# A helical minibinder against a Saccharibacter invasion associated locus B family protein

The target was an invasion associated locus B family protein from Saccharibacter, and the binder was a 72-residue minibinder. All structures and changes in binding described here were predicted, not measured.

Target sequence: MMKKVFLLALLGWMVMGPQEGAQAASSLPDGVTSLNETYQDWSLSCHVKDNQTDCSVTQQAYDSKTQQRFFSIKFRPQGDQTHGVALLPFGLDLNHGLTIVTDGLPVGDIYSFTTCLPEGCIVPLDLDEGQFSALEKSQHASLSFMTLSGHVMKLPLSSAGLEKALERAHALTR

Starting design: SDEELLEEIEKAFEKALEPLLEAFIKLLEENDVELKITLEQYIKNNRKDFKKFRKKTPLKDYKKYYKFLHDD

A model of the two together, with the target as the first chain:
Amino acid sequence: MMKKVFLLALLGWMVMGPQEGAQAASSLPDGVTSLNETYQDWSLSCHVKDNQTDCSVTQQAYDSKTQQRFFSIKFRPQGDQTHGVALLPFGLDLNHGLTIVTDGLPVGDIYSFTTCLPEGCIVPLDLDEGQFSALEKSQHASLSFMTLSGHVMKLPLSSAGLEKALERAHALTR
Amino acid sequence: SDEELLEEIEKAFEKALEPLLEAFIKLLEENDVELKITLEQYIKNNRKDFKKFRKKTPLKDYKKYYKFLHDD
Repeated sequence: MMKKVFLLALLGWMVMGPQEGAQAASSLPDGVTSLNETYQDWSLSCHVKDNQTDCSVTQQAYDSKTQQRFFSIKFRPQGDQTHGVALLPFGLDLNHGLTIVTDGLPVGDIYSFTTCLPEGCIVPLDLDEGQFSALEKSQHASLSFMTLSGHVMKLPLSSAGLEKALERAHALTR
Repeated sequence: SDEELLEEIEKAFEKALEPLLEAFIKLLEENDVELKITLEQYIKNNRKDFKKFRKKTPLKDYKKYYKFLHDD
């Protein structure tokens, strides 16, 4: 009885030691080079390039009538921080900016447009921890921006799955 | 070279701007948003503001955000 218990303890100790110390790369499961997962309304995408894992967490919103994109929001972990970008259509008042509203309260200040790409105009979304928490915990979030003709648009932004998607992205890129 | 890349970027914008503005205006119309100005004037105003924004943006920031959006 005692000899069998000692053998099992030795095997358990030897198996745990090498495996815990060997994984220096924050590589994707099973050594794959690309990973795509869905967390409710947020899509996680990761890939390995030059032994570095990069992940993004994205929500896109389309108008069902015209099939045109209202917005795309992408977050990327970088160390302990998470950087965000909103991609908005052409035709907006670039001097007005973008507001995030959670449960009727603005998160942060007005976010400013910085540049435009051929796909649309860019708003950096550099939220702090408290602002991310407010967005992640919200029941009703929205984006608000102004057309060049002065009309304020207010579009639903889902927080469903955002927290889990960001936790996963950070875990895979640490 | 950076000047060659900037020329390619500018050409891409000039090709994309008008069709994408027309698409956005259809989106506004389908959602009952009145323009209150002509389509031509809307495109002209957007082209002016768009060029002003791009002129102020350094090439490194364009590369940064292009990579941020497309590096998947």

The starting design lay against the target's strands and loops with three helices. Helix 1 set Phe13, Leu17, Leu20 and Leu21 against target Phe90, and Phe24 against target Pro89, Gly91 and Leu92. Helix 2 reached target Leu148, Leu94 and Cys116. Helix 3 and the tail followed the strands bearing target Val85, Lys74 and Arg76. Each variant was compared with the current lead, initially this design.

Variant 1. F53D replaced a helix 2 phenylalanine that rested on target Leu94, Phe113 and Thr114. With this mutation, the binder was expected to bind less tightly. Asp53 hydrogen-bonded to target Thr115 and the Cys116 backbone but gave up the ring's contacts. The polar bonds apparently did not repay the lost hydrophobic packing.

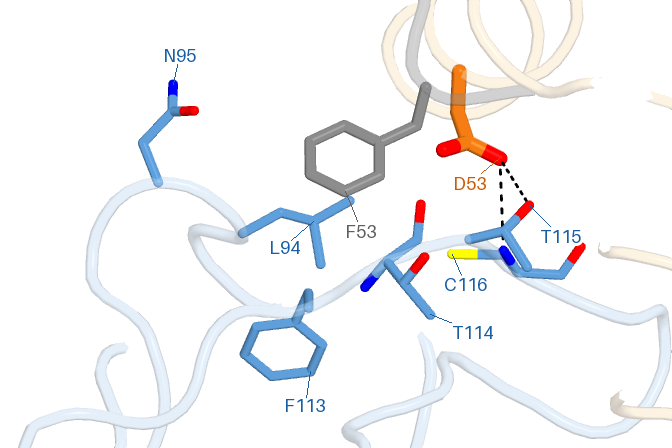
F53D is shown near target Leu94, Phe113, Thr114, Thr115 and Cys116, with the old side chain gray, the new one orange and target residues blue. Throughout, dashed lines are the polar contacts of just the one model drawn; the discussion ignores those that don't recur across predictions.

Variant 2. K44E reversed the charge of a helix 2 lysine that had no lasting contact with the target. The short version was that binding was likely unchanged. Glu44 also stayed clear of the target, which probably made its charge unimportant. The starting design remained the current lead.

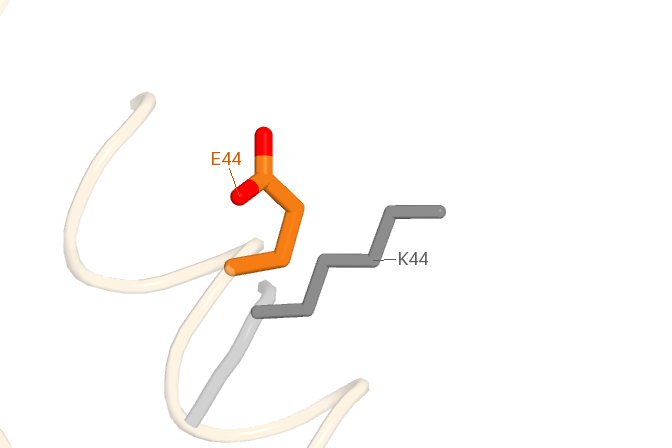
K44E is shown, with no target residue near enough to draw.

Variant 3. L69D put a carboxylate in helix 3 where leucine had touched target Leu87. Computationally, this binder compared very unfavorably with the current lead. No reliable bound arrangement emerged, but the cost of stripping water from a charge beside a hydrocarbon side chain is a plausible cause.

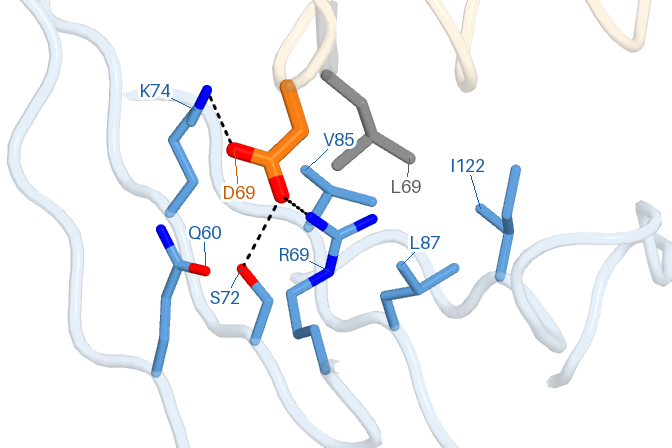
L69D is shown near target Lys74, Val85, Leu87 and Ile122.

Variant 4. I37L altered a residue in the loop after helix 1 that made no persistent target contact. The computed call was that binding went up, and this variant became the current lead. Leu37 reached target Leu148 and Ser149. Binder Asn45 also met target Leu148 and binder Asp49 met target Leu94, although binder Tyr42 lost its hydrogen bonds to the target backbone. Moving the side chain's branch outward probably improved the fit.

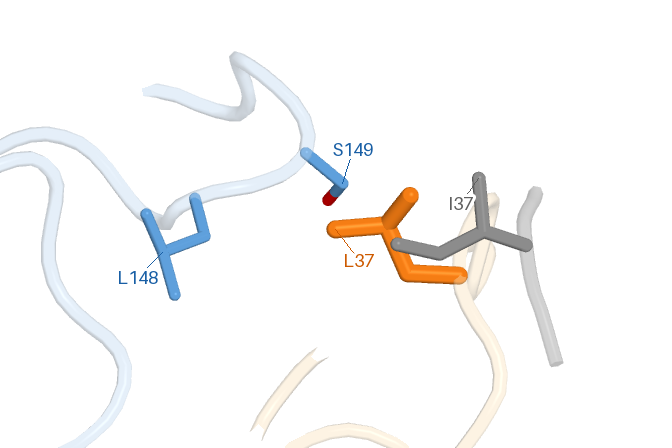
I37L is shown beside target Leu148 and Ser149.

Variant 5. D72Q neutralized the terminal aspartate, which touched target Ser45, hydrogen-bonded to Ser56 and formed salt bridges with Lys74 and Arg76. Introducing it was predicted to weaken binding. Gln72 rested on target His47 instead, suggesting that a neutral amide could not replace a carboxylate between two positive groups.

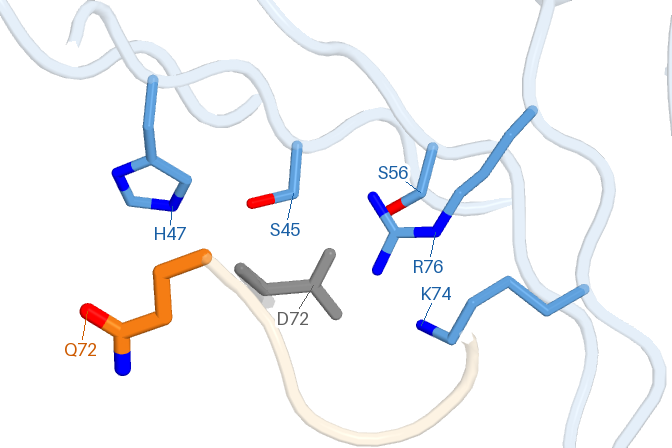
D72Q is shown among target Ser45, His47, Ser56, Lys74 and Arg76.

Variant 6. V33S+D71N changed a loop valine lying against target His151 and a tail aspartate whose backbone hydrogen-bonded to target Arg76. Due to this pair, the modelled interaction was severely undermined. Ser33 still touched His151 and added a hydrogen bond, while Asn71 kept the backbone bond. These contacts did not explain so large a loss, and neither mutation was tested alone.

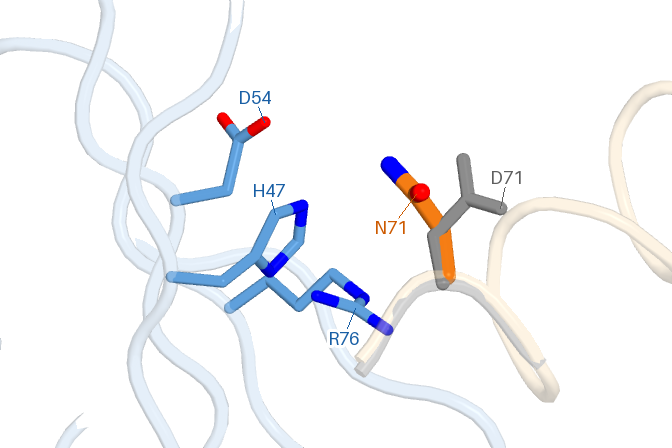
D71N is shown near target His47, Asp54 and Arg76.

Variant 7. Y65G removed a helix 3 side chain that covered target Val85, Thr114, Ile122 and Pro124. With it, the binder was expected to bind far less tightly, and its placement became uncertain. Glycine presumably left this largely hydrophobic patch uncovered and may also have loosened the helix.

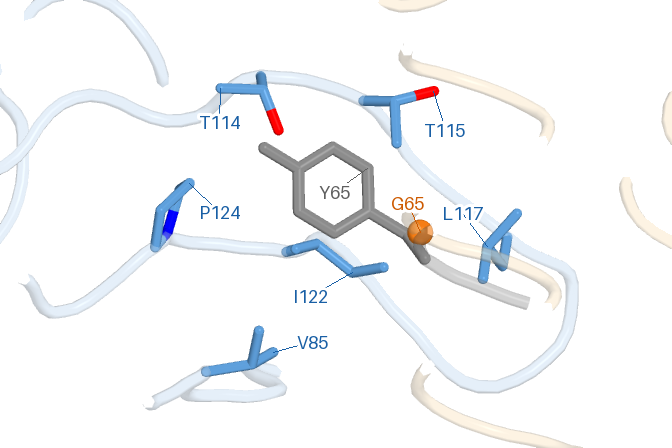
Y65G is shown near target Val85, Thr114, Ile122 and Pro124.

Variant 8. D71R reversed the charge of the tail residue whose backbone bonded to target Arg76. In short, binding was likely worse. Arg71 formed a salt bridge with target Asp54 but brought its positive charge close to Arg76, and binder Asp72 lost its hydrogen bond to target Ser56. Repulsion and a disturbed tail may have outweighed the new ion pair.

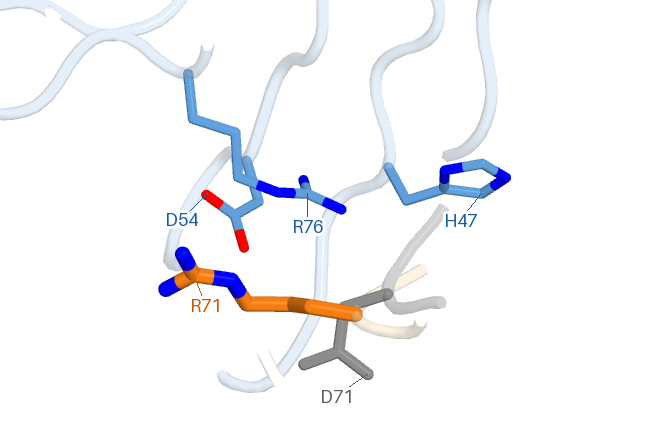
D71R is shown near target His47, Asp54 and Arg76.

Variant 9. F68Y added a hydroxyl to a helix 3 ring nestled among target Lys74, Arg76, His83, Gly84 and Val85. Computationally, the variant bound much less favorably than the current lead. Tyr68 hydrogen-bonded to the backbone of Lys74 and His83 but no longer packed against His83 or Gly84. The site seemed too snug to accept the hydroxyl without displacing the ring.

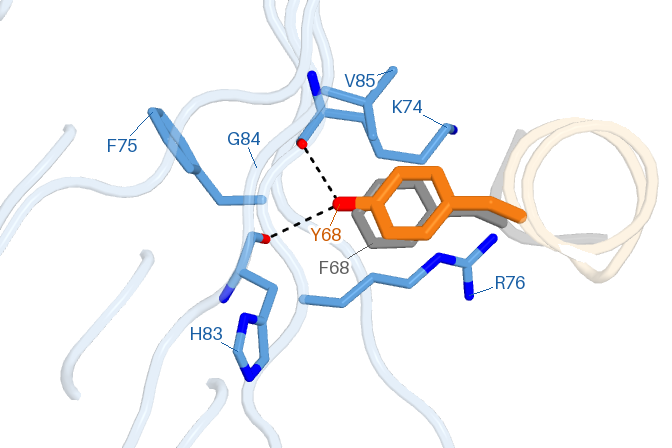
F68Y is shown among target Lys74, Arg76, His83, Gly84 and Val85.

Variant 10. V33D+Y65N replaced the valine on target His151 and the tyrosine over target Val85, Thr114, Ile122 and Pro124. The call was that predicted binding fell sharply. The complex could not be modelled with confidence. Both mutations put small polar groups at packing positions, so either or both could have been responsible.

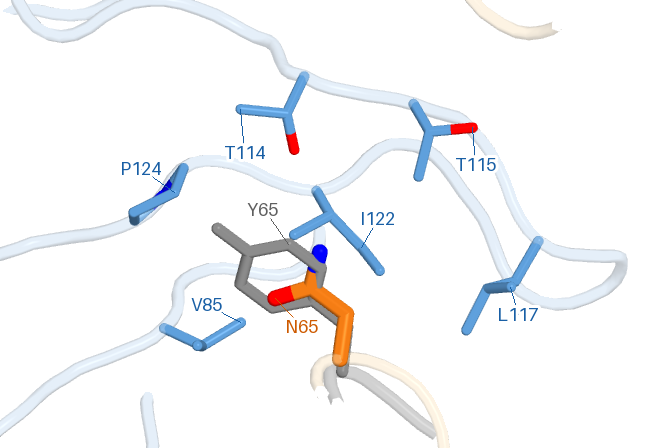
Y65N is shown near target Val85, Thr114, Ile122 and Pro124.

Variant 11. D72N exchanged the aspartate paired with target Lys74 and Arg76 for an amide of similar size. Once it was introduced, binding was predicted to weaken. Like glutamine, Asn72 lost the salt bridges and the bond to target Ser56, and settled against target His47. Since both amide lengths fared worse, the missing charge was the likely cause.

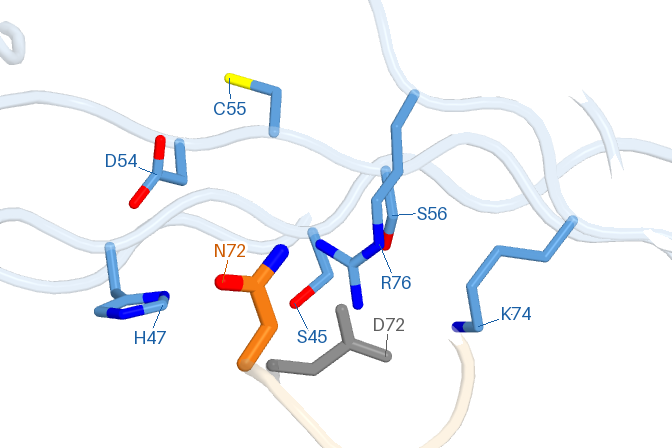
D72N is shown among target His47, Ser56, Lys74 and Arg76.

Variant 12. E34Y replaced a loop glutamate that only grazed target Ser149. Due to this mutation, the computed interaction was undermined. Tyr34 likewise just brushed Ser149, so the contacts offered no explanation.

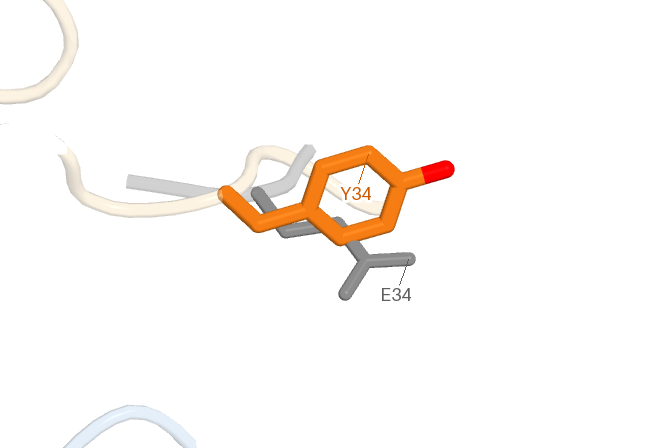
E34Y is shown, with no target residue within drawing range.

Variant 13. A23Y enlarged a helix 1 alanine that sat against target Gln68. With it, the binder was expected to bind much less tightly. Tyr23 spread across target Asp63, Thr66, Gln68 and Phe70, while binder Leu27 lost target Asp63 and binder Glu30 lost target Lys65 and Thr66. The ring probably wedged its neighbors away from this polar loop.

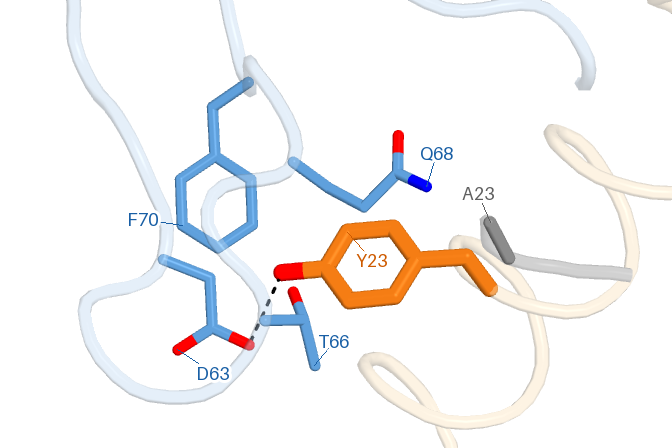
A23Y is shown against target Asp63, Thr66, Gln68 and Phe70.

Variant 14. N45I changed a helix 2 asparagine that touched target Leu148. The short version was likely better binding, and the variant became the current lead, carrying I37L+N45I. Ile45 kept the same partner, and a hydrocarbon presumably suited that leucine better than an amide had. Elsewhere, binder Phe50 gained target Phe90 and Cys121, and binder Phe13 gained target Pro118.

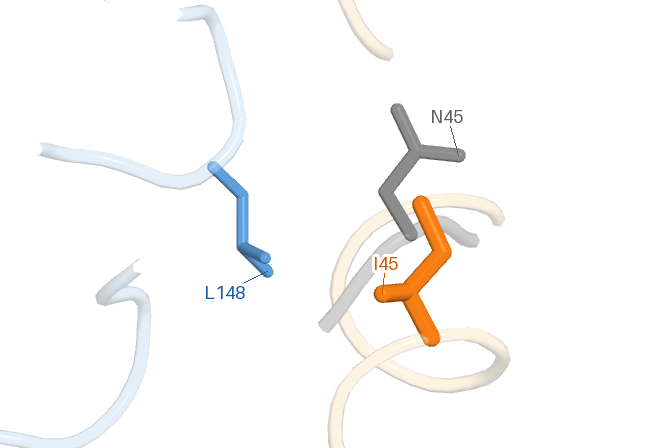
N45I is shown beside target Leu148.

Variant 15. L37W enlarged the loop leucine lying on target Leu148 and Ser149. Computationally, this binder compared unfavorably with the current lead. Trp37 reached the same partners, while binder Tyr42 lost target Gly91 and binder Phe13 lost target Pro118. The added bulk may have shifted the binder without finding new surface of its own.

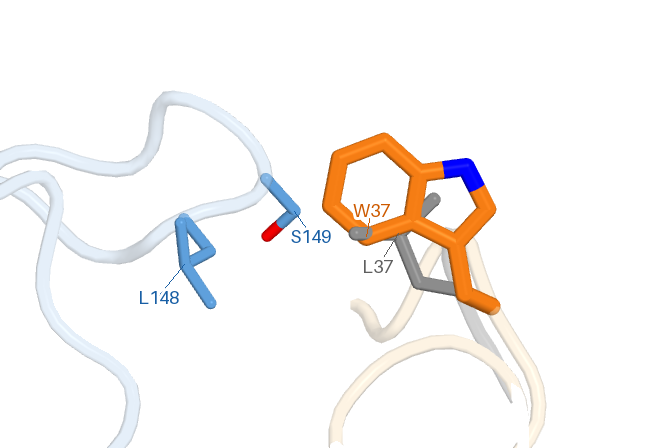
L37W is shown beside target Leu148 and Ser149.

Variant 16. L27I+L37K altered the helix 1 leucine touching target Asp63, Gln68 and Phe70, together with the leucine on target Leu148 and Ser149. The computed call was that binding dropped steeply, and no dependable binding mode was found. A β-branched residue in the helix or a charge beside Leu148 could have been at fault, but their effects were not separated.

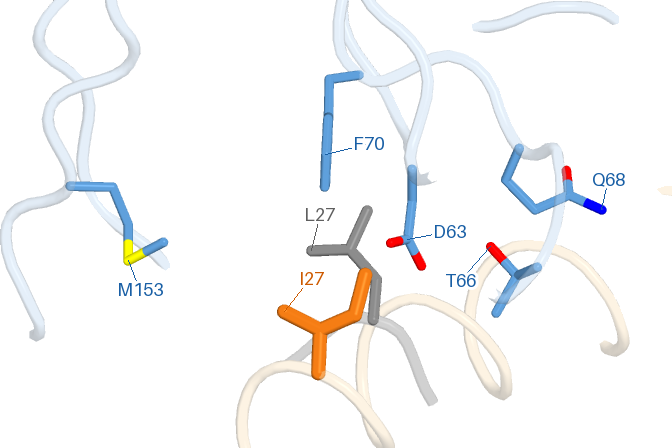
L27I is shown near target Asp63, Gln68, Phe70 and Met153.

Variant 17. L27F+Y65L changed the leucine on target Asp63, Gln68 and Phe70 and the tyrosine on target Val85, Thr114, Ile122 and Pro124. Introducing both was predicted to improve binding, and this variant became the current lead. Phe27 kept Phe70 and traded the polar partners for target Met153 and Leu155, a plausibly better setting for a nonpolar side chain. Leu65 retained only Ile122 but, unlike glycine or asparagine, still offered hydrophobic bulk. Neither mutation could be credited individually.

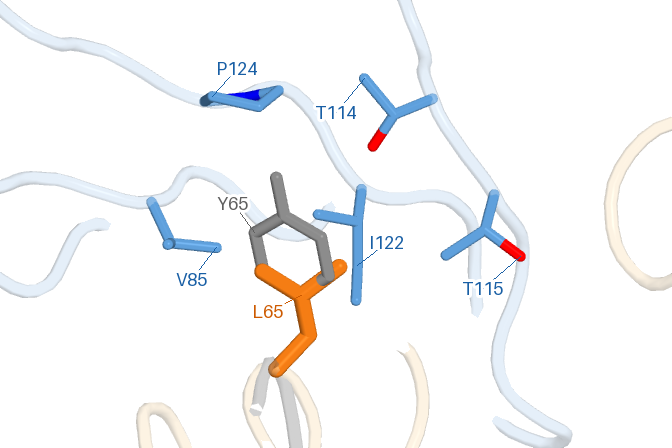
Y65L is shown near target Val85, Thr114, Ile122 and Pro124.

The best design overall carried L27F+I37L+N45I+Y65L. It was predicted to bind far better than the starting design, with a confidently modelled interface.

Final design: SDEELLEEIEKAFEKALEPLLEAFIKFLEENDVELKLTLEQYIKINRKDFKKFRKKTPLKDYKKLYKFLHDD

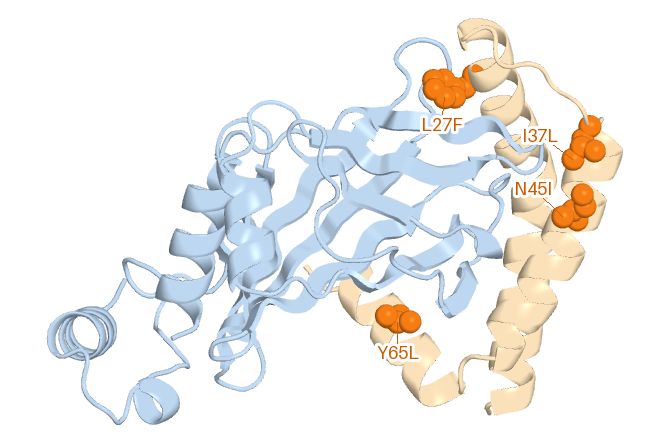
The whole final complex is shown with the target pale blue, the binder pale orange and the side chains that differ from the start as orange spheres.

For this target, the predictions favored broad hydrophobic packing with a charged anchor at the tail. Binder Phe13, Leu17, Leu20, Leu21 and Phe24 covered the loop around target Phe90 throughout, although they were never varied. Leucine at binder position 37 and isoleucine at 45 suited target Leu148. Phenylalanine was preferred at 53, over target Leu94 and Phe113, and at 68, beside target Gly84 and Val85. Leucine at 69 suited target Leu87, and position 65 appeared to need a sizable hydrophobic group over target Ile122. Leucine served there when combined with Phe27, which faced target Phe70, Met153 and Leu155. Aspartate was favored at 72 for target Lys74 and Arg76, as was a small residue at 23.

The predictions disfavored small polar or charged residues at these packing positions, large rings at 23 and 37, tyrosine at 34 or 68, arginine at 71 and a neutral amide at 72. Binder Val33 was best retained, although it was changed only in pairs. New hydrogen bonds or salt bridges did not improve predicted binding when they came at the expense of an existing fit.